The target is an endonuclease domain-containing protein from Micrococcales.

Target sequence: MESRARLHFGRAGLPEPELNAEVFAEDGNFVARADFLWRDARVIVEYEGDHHRTDRRQWQSDIQRTRLLESLGWRVLRITAADLRGSALTRLLAELAALLG

Starting minibinder sequence: GRREKRKIFRIARRLRRIAKRIEREGVSERSFDEFSQTFLELALAFYRAGKKLSKKIRRRAKKLFRKFFKYLDKFDRELERIRRREGGKHRNQ

Modelled complex:
């Protein structure tokens, strides 16, 4: 599914993202590994797989990590398989094109 | 460029007309797809124009994007409500 997202980004004419790229804070500490990252634009796309668990503590940790990324200036978009088809895909690509432009 | 600016604002006017039609008639799968595809067309035109647009025009375009994202969110929520009513919710009557 991640490979399909990458294909759609390229077909739309968007720049190639870094894949599985690490993000660090100003102090050098590891913050996250991003599925898709456009570093100059500070945009991250995270793919939510079907195996996503509803563990409340892990979900709260994910929210805190996202907030940390946002505090560092990153825009974080979370997508699922449903976002890779139909009008949802068109919406995603429009959002990315606007953020990257 | 004047050419890139004209293209961007031509698409923006078309997108505004689609939005007004949806507000008047209600959202459907087809009208949401039309809005979304036209918005993608606008965003790609803006992305491709890049440095050819003045700083003033880029600022103006970004204000338009914020407005159109609000429409996108509104129409998406409306369409989802329609889908839930038609697409498998249980009824008590």
């Amino acid at each position: 599914m991640e490979s399909r997202a990458r294909l759609h980004f390229g077909r739309a004419g968007l720049p190639e993202p870094e894949l599985n790229a690490e993000v660090f804070a100003e102090d050098g500490n590891f913050v996250a590994r991003a599925d898709f990252l456009w570093r100059d634009a500070r945009v991250i796309v995270e793919y939510e797989g079907d195996h996503h668990r509803t563990d409340r503590r892990q979900w709260q940790s994910d929210i805190q990590r996202t907030r940390l990324l946002e505090s560092l200036g990153w825009r974080v978009l979370r997508i699922t398989a449903a976002d890779l088809r139909g009008s949802a895909l068109t919406r995603l690509l429009a959002e990315l094109a606007a953020l990257l432009g | 460029g004047r050419r890139e600016k004209r293209k961007i604002f031509r698409i923006a006017r078309r997108l505004r007309r689609i939005a007004k039609r949806i507000e008047r008639e209600g959202v459907s799968e087809r009208s949401f797809d039309e809005f979304s595809q036209t918005f993608l067309e606008l965003a790609l035109a803006f992305y491709r124009a890049g440095k050819k647009l003045s700083k003033k025009i880029r600022r103006r375009a970004k204000k338009l994007f914020r407005k159109f994202f609000k429409y996108l969110d509104k129409f998406d929520r409306e369409l989802e409500r329609i889908r839930r009513r038609e697409g498998g919710k249980h009824r008590n009557q």

All structures and binding effects described here are computed estimates that only experiments could confirm.

The first mutant, D76N in the binder's helix 3, is predicted to diminish binding. D76 only grazes target R91, and with asparagine the binder cannot be placed reliably. The negative charge may help near that arginine even without close contact.

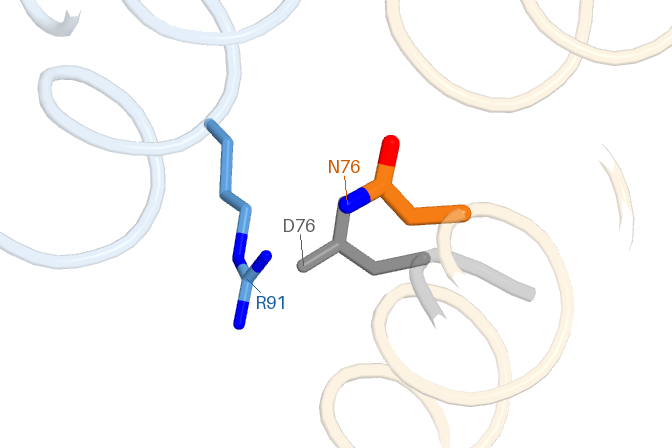
D76N beside target R91, with the old side chain gray, the new one orange and the target blue. Only one of the repeated predictions is pictured each time, with dashes for its possible hydrogen bonds; the discussion ignores those that don't recur across predictions.

With F69N, also in helix 3, predicted affinity falls sharply from that of the starting design. F69 rests against target E95 and A98, whereas the mutant has no dependable binding mode. A small polar amide probably cannot replace the ring's broad surface.

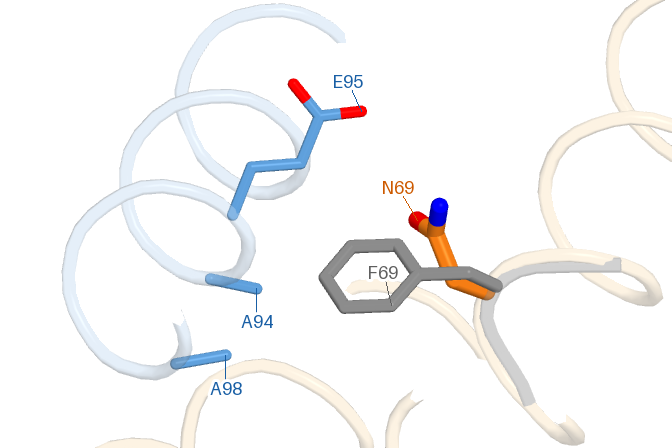
F69N laid onto the earlier pose, with target A94, E95 and A98.

L40E, in binder helix 2, is computed to be highly unfavorable. The leucine nestles against T90, L93 and A94 on a target helix, and no convincing complex emerges with glutamate. Burying a charge on this largely nonpolar patch is likely to be costly.

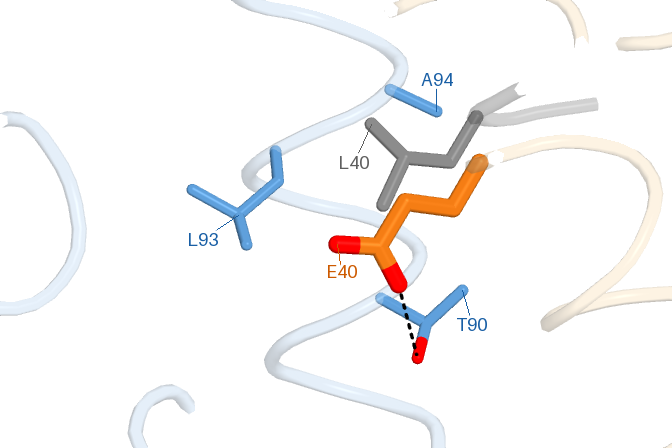
L40E with target T90, L93 and A94.

E25R, in binder helix 1, leaves predicted affinity essentially unchanged. Neither side chain keeps in contact with the target, which may be why reversing the charge matters so little. The starting design is retained.

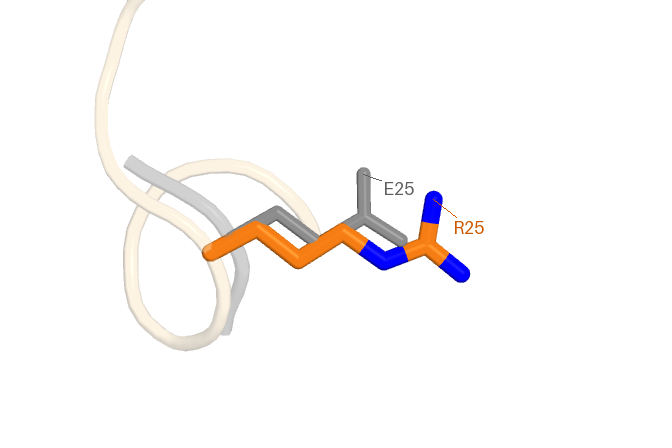
E25R, with no target residue near enough to draw.

The helix 2 mutant L44Y underperforms in silico. L44 lies against target A97, but the tyrosine mutant's placement is uncertain. Its extra bulk or its polar hydroxyl could be responsible, and this mutant cannot distinguish between them.

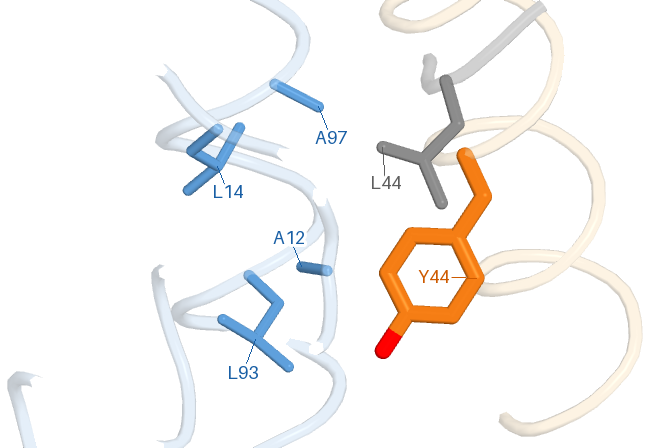
L44Y with target A12, L14, L93 and A97.

F46W, in helix 2, is predicted to boost binding. Phenylalanine touches only the target's terminal G101. Tryptophan keeps that contact, extends over target A98 and hydrogen-bonds to the A98 backbone. Its larger ring carries an NH donor that phenylalanine lacks, a plausible source of the gain. This becomes the best design so far.

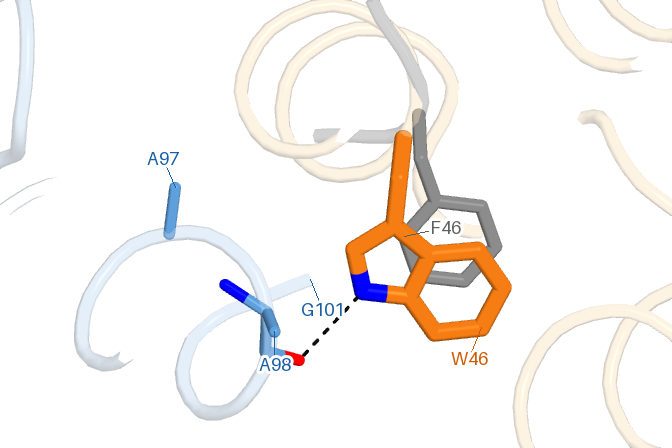
F46W with target A97, A98 and G101.

Predicted affinity decreases when R58N is added in helix 3. Arginine hydrogen-bonds to the backbone of target G101, while the shorter asparagine makes no lasting contact. Binder W46 also loses its hold on A98 and G101, suggesting that R58 steadies this end of the interface. A new hydrogen bond from binder R48 to the target A12 backbone and a salt bridge from binder D76 to target R91 apparently fail to compensate.

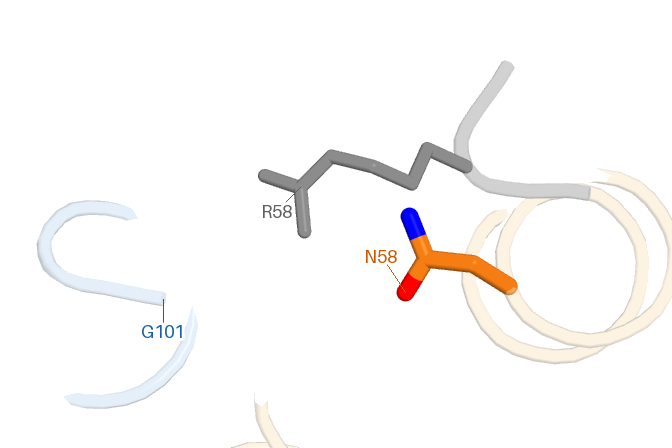
R58N with target G101.

L40T is predicted to diminish binding greatly. Leucine's packing against target T90, L93 and A94 gives way to a poorly defined complex. Threonine is uncharged but shorter and more polar, so this site seems to need more than just the absence of charge.

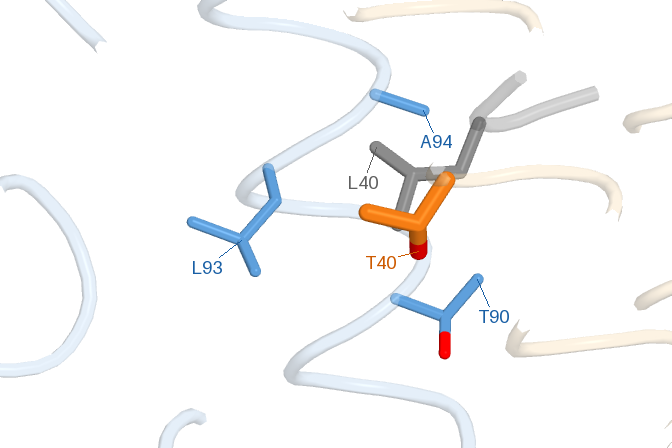
L40T with target T90, L93 and A94.

L40F also underperforms badly in silico. Phenylalanine offers target T90, L93 and A94 a hydrophobic partner, as leucine does, yet no trustworthy arrangement results. Size and shape therefore appear to matter alongside hydrophobicity.

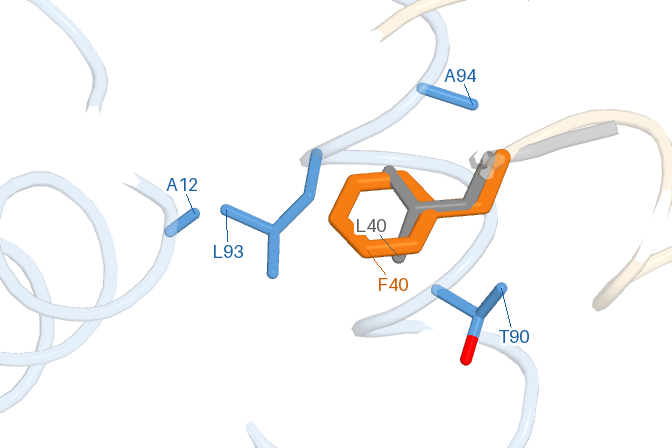
L40F with target A12, T90, L93 and A94.

For D73Q, in helix 3, predicted affinity falls steeply. D73 forms a salt bridge with target R91, which neutral glutamine cannot reproduce, and the mutant finds no clear docking position. The charge pair is probably an important anchor.

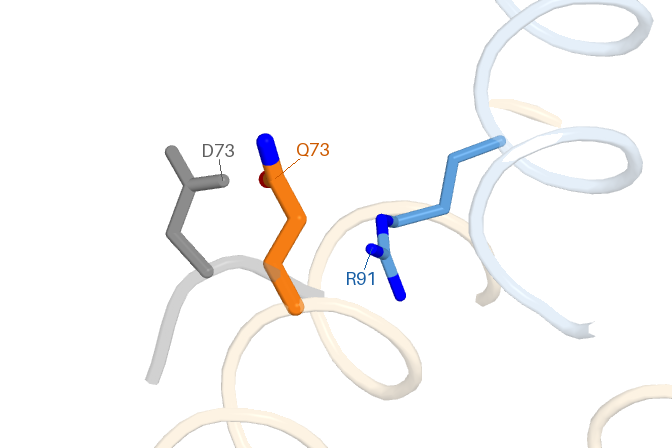
D73Q with target R91.

Together, A43L, Y47F and D73F are computed to be strongly unfavorable. Beforehand, binder A43 fits against target A94 and A97, binder Y47 covers target L14, P15, A97, L100 and G101, and binder D73 pairs with target R91. The mutant's contacts cannot be assigned reliably. Crowding at position 43 and loss of the salt bridge are both plausible, but no substitution can be singled out.

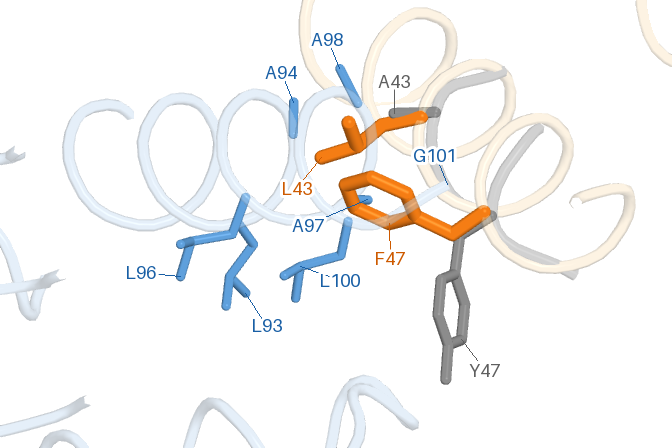
Y47F and A43L laid onto the earlier pose, with target residues including A94, A97 and L100.

Combining F32M, L44F and Y47M in helix 2 makes predicted affinity rise. Where L44 only brushes target A12, L14 and A97, F44 packs against them and G13. M47 keeps the tyrosine's partners, while M32 has less contact with target S87 than F32 does. Elsewhere, binder D76 gains a hydrogen bond to S87, and binder F69 leaves target A98. Fuller nonpolar packing at position 44, without tyrosine's hydroxyl, may contribute, though the credit belongs to the set. All three substitutions join F46W in the best design so far.

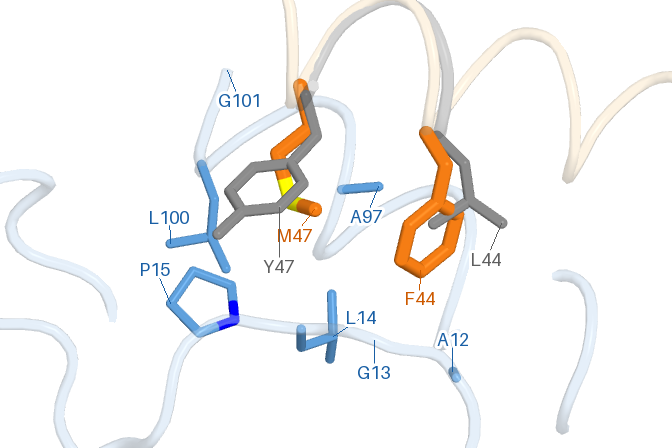
Y47M and L44F with target A12, G13, L14, P15, A97, L100 and G101.

On this new background, L40F is again predicted to diminish binding severely. The ring retains target L93 and A94 but trades T90 for A12, while binder F44 loses target A12, L14 and A97. The neighboring phenylalanines seem to compete for space, showing how enlarging one side chain can cost another its contacts.

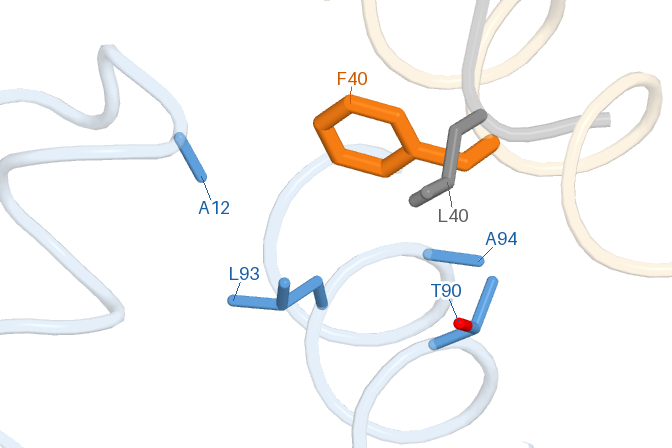
L40F among target A12, T90, L93 and A94.

M47F underperforms in silico by a wide margin. Phenylalanine still meets target L14, P15, A97 and L100 but loses G101, and binder F44 slips off target G13. Flexible methionine may fit better beside F44 than a rigid ring, although these modest contact changes do not fully explain so large an effect.

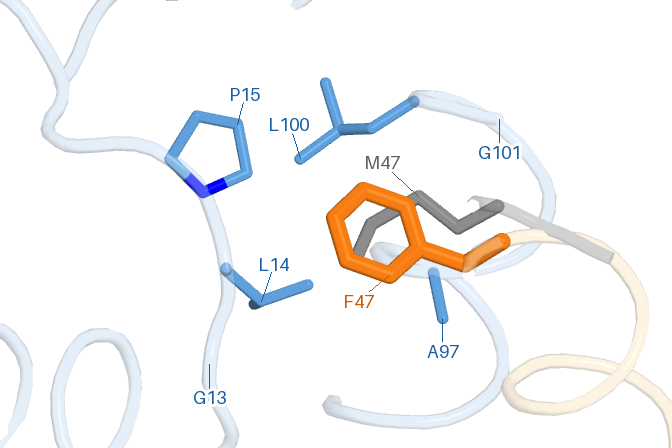
M47F with target G13, L14, P15, A97, L100 and G101.

L72F, in helix 3, is computed to be favorable. Leucine contacts only target R91, whereas phenylalanine spans S87, T90 and R91. This wider coverage of the target helix appears to outweigh the lost contact between binder S36 and target T90. The substitution is carried forward.

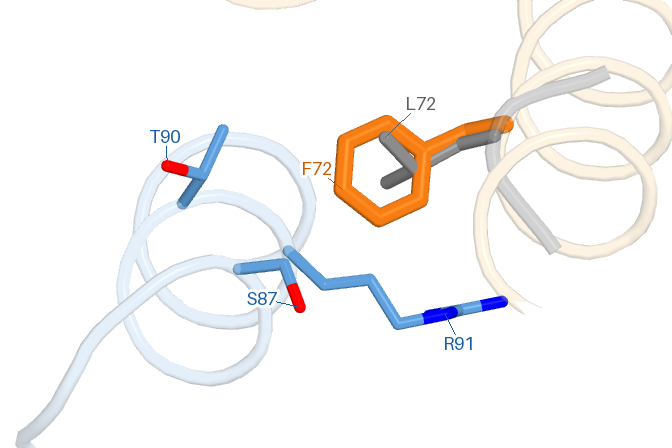
L72F with target S87, T90 and R91.

With F44R, M47K and F65Q, predicted affinity decreases drastically. The original side chains cover a largely nonpolar target surface that includes A12, L14, P15, A97, A98 and L100. The mutant docks differently: binder R44 sits near the like-charged target R6, binder K47 forms a salt bridge with target E16, and binder Q65 has no stable partner. The new charge pair seems a poor exchange for hydrophobic packing, though the individual effects cannot be separated.

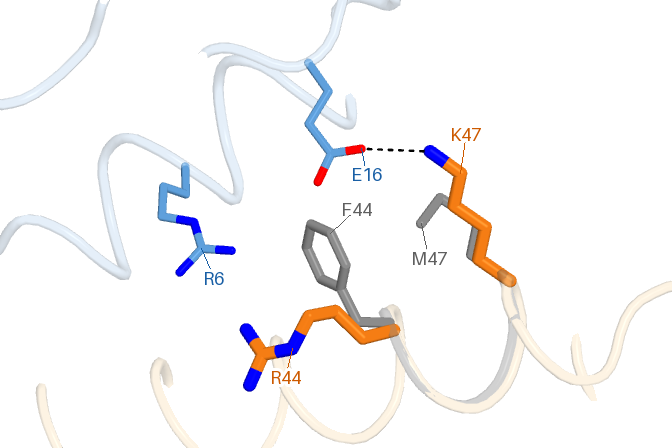
M47K and F44R with target R6 and E16, the old binder laid onto the new pose.

F72M is predicted to diminish binding substantially. Methionine keeps target R91 but gives up S87 and T90. Binder F69 also loses target R91 and A94, and binder D76 loses its hydrogen bond to S87. Binder A43 gains target A97 and A98, and binder F44 gains target L93, evidently too little to compensate. As with leucine, the comparison suggests that a broad ring seats helix 3 better.

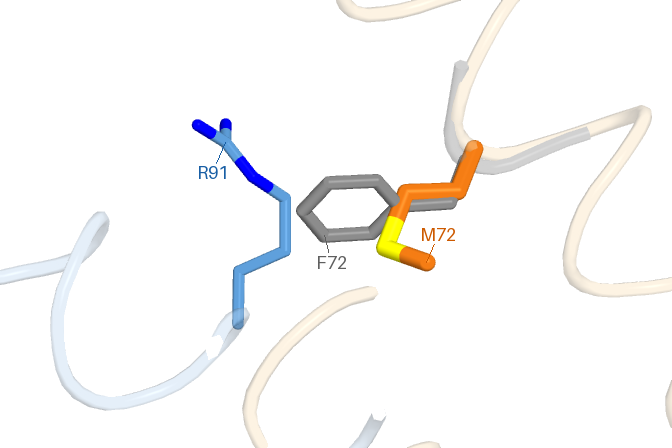
F72M with target R91, the old binder laid onto the new pose.

The mutant carrying F39V, M47L and F69E is computed to be very unfavorable. Before the change, binder F39 leans on target A94, binder M47 links the target's L14 and P15 to its C-terminal end, and binder F69 lies across target R91, A94 and E95. Afterward, the binder's position is unresolved. Lost aromatic surface and a negative charge near E95 could both contribute, but neither is tested alone.

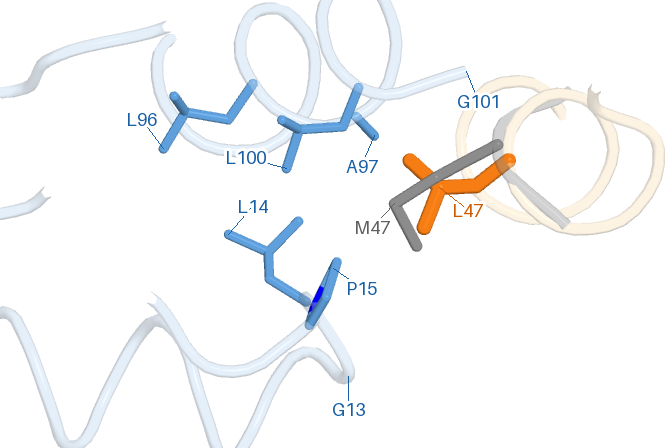
M47L laid onto the earlier pose, with target residues including L14, P15, A97 and L100.

The best design overall carries F32M, L44F, F46W, Y47M and L72F. It far outperforms the starting design in silico, and its interface is modelled with confidence.

Final sequence: GRREKRKIFRIARRLRRIAKRIEREGVSERSMDEFSQTFLELAFAWMRAGKKLSKKIRRRAKKLFRKFFKYFDKFDRELERIRRREGGKHRNQ

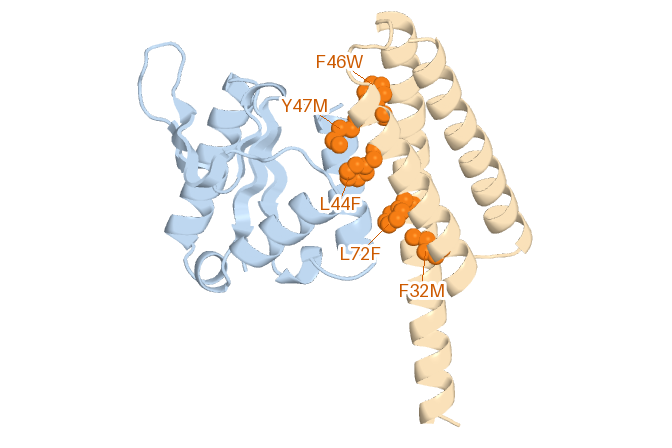
The final complex, with the target pale blue, the binder pale orange and the substituted side chains as orange spheres.

The predictions favor a binder that lays a closely fitted hydrophobic face, built from helices 2 and 3, along the target's C-terminal helix. Binder F39, L40, A43 and F69 surround target A94, with binder F65 on target A98. Position 40 prefers leucine to the charged, smaller polar and aromatic alternatives tried. Phenylalanine suits position 69, and also position 72, where it covers target S87, T90 and R91. Binder F44 and the flexible M47 extend the nonpolar face to target A12 through P15.

Polar anchors are favored at both ends of this face. At one, binder W46 and R58 donate hydrogen bonds to the target backbone at A98 and G101, respectively. At the other, binder D73 pairs with target R91, and binder D76 hydrogen-bonds to target S87. The predictions argue against neutralizing those aspartates, shortening R58, putting polar or charged side chains into the hydrophobic face, and placing phenylalanine at position 40 or 47.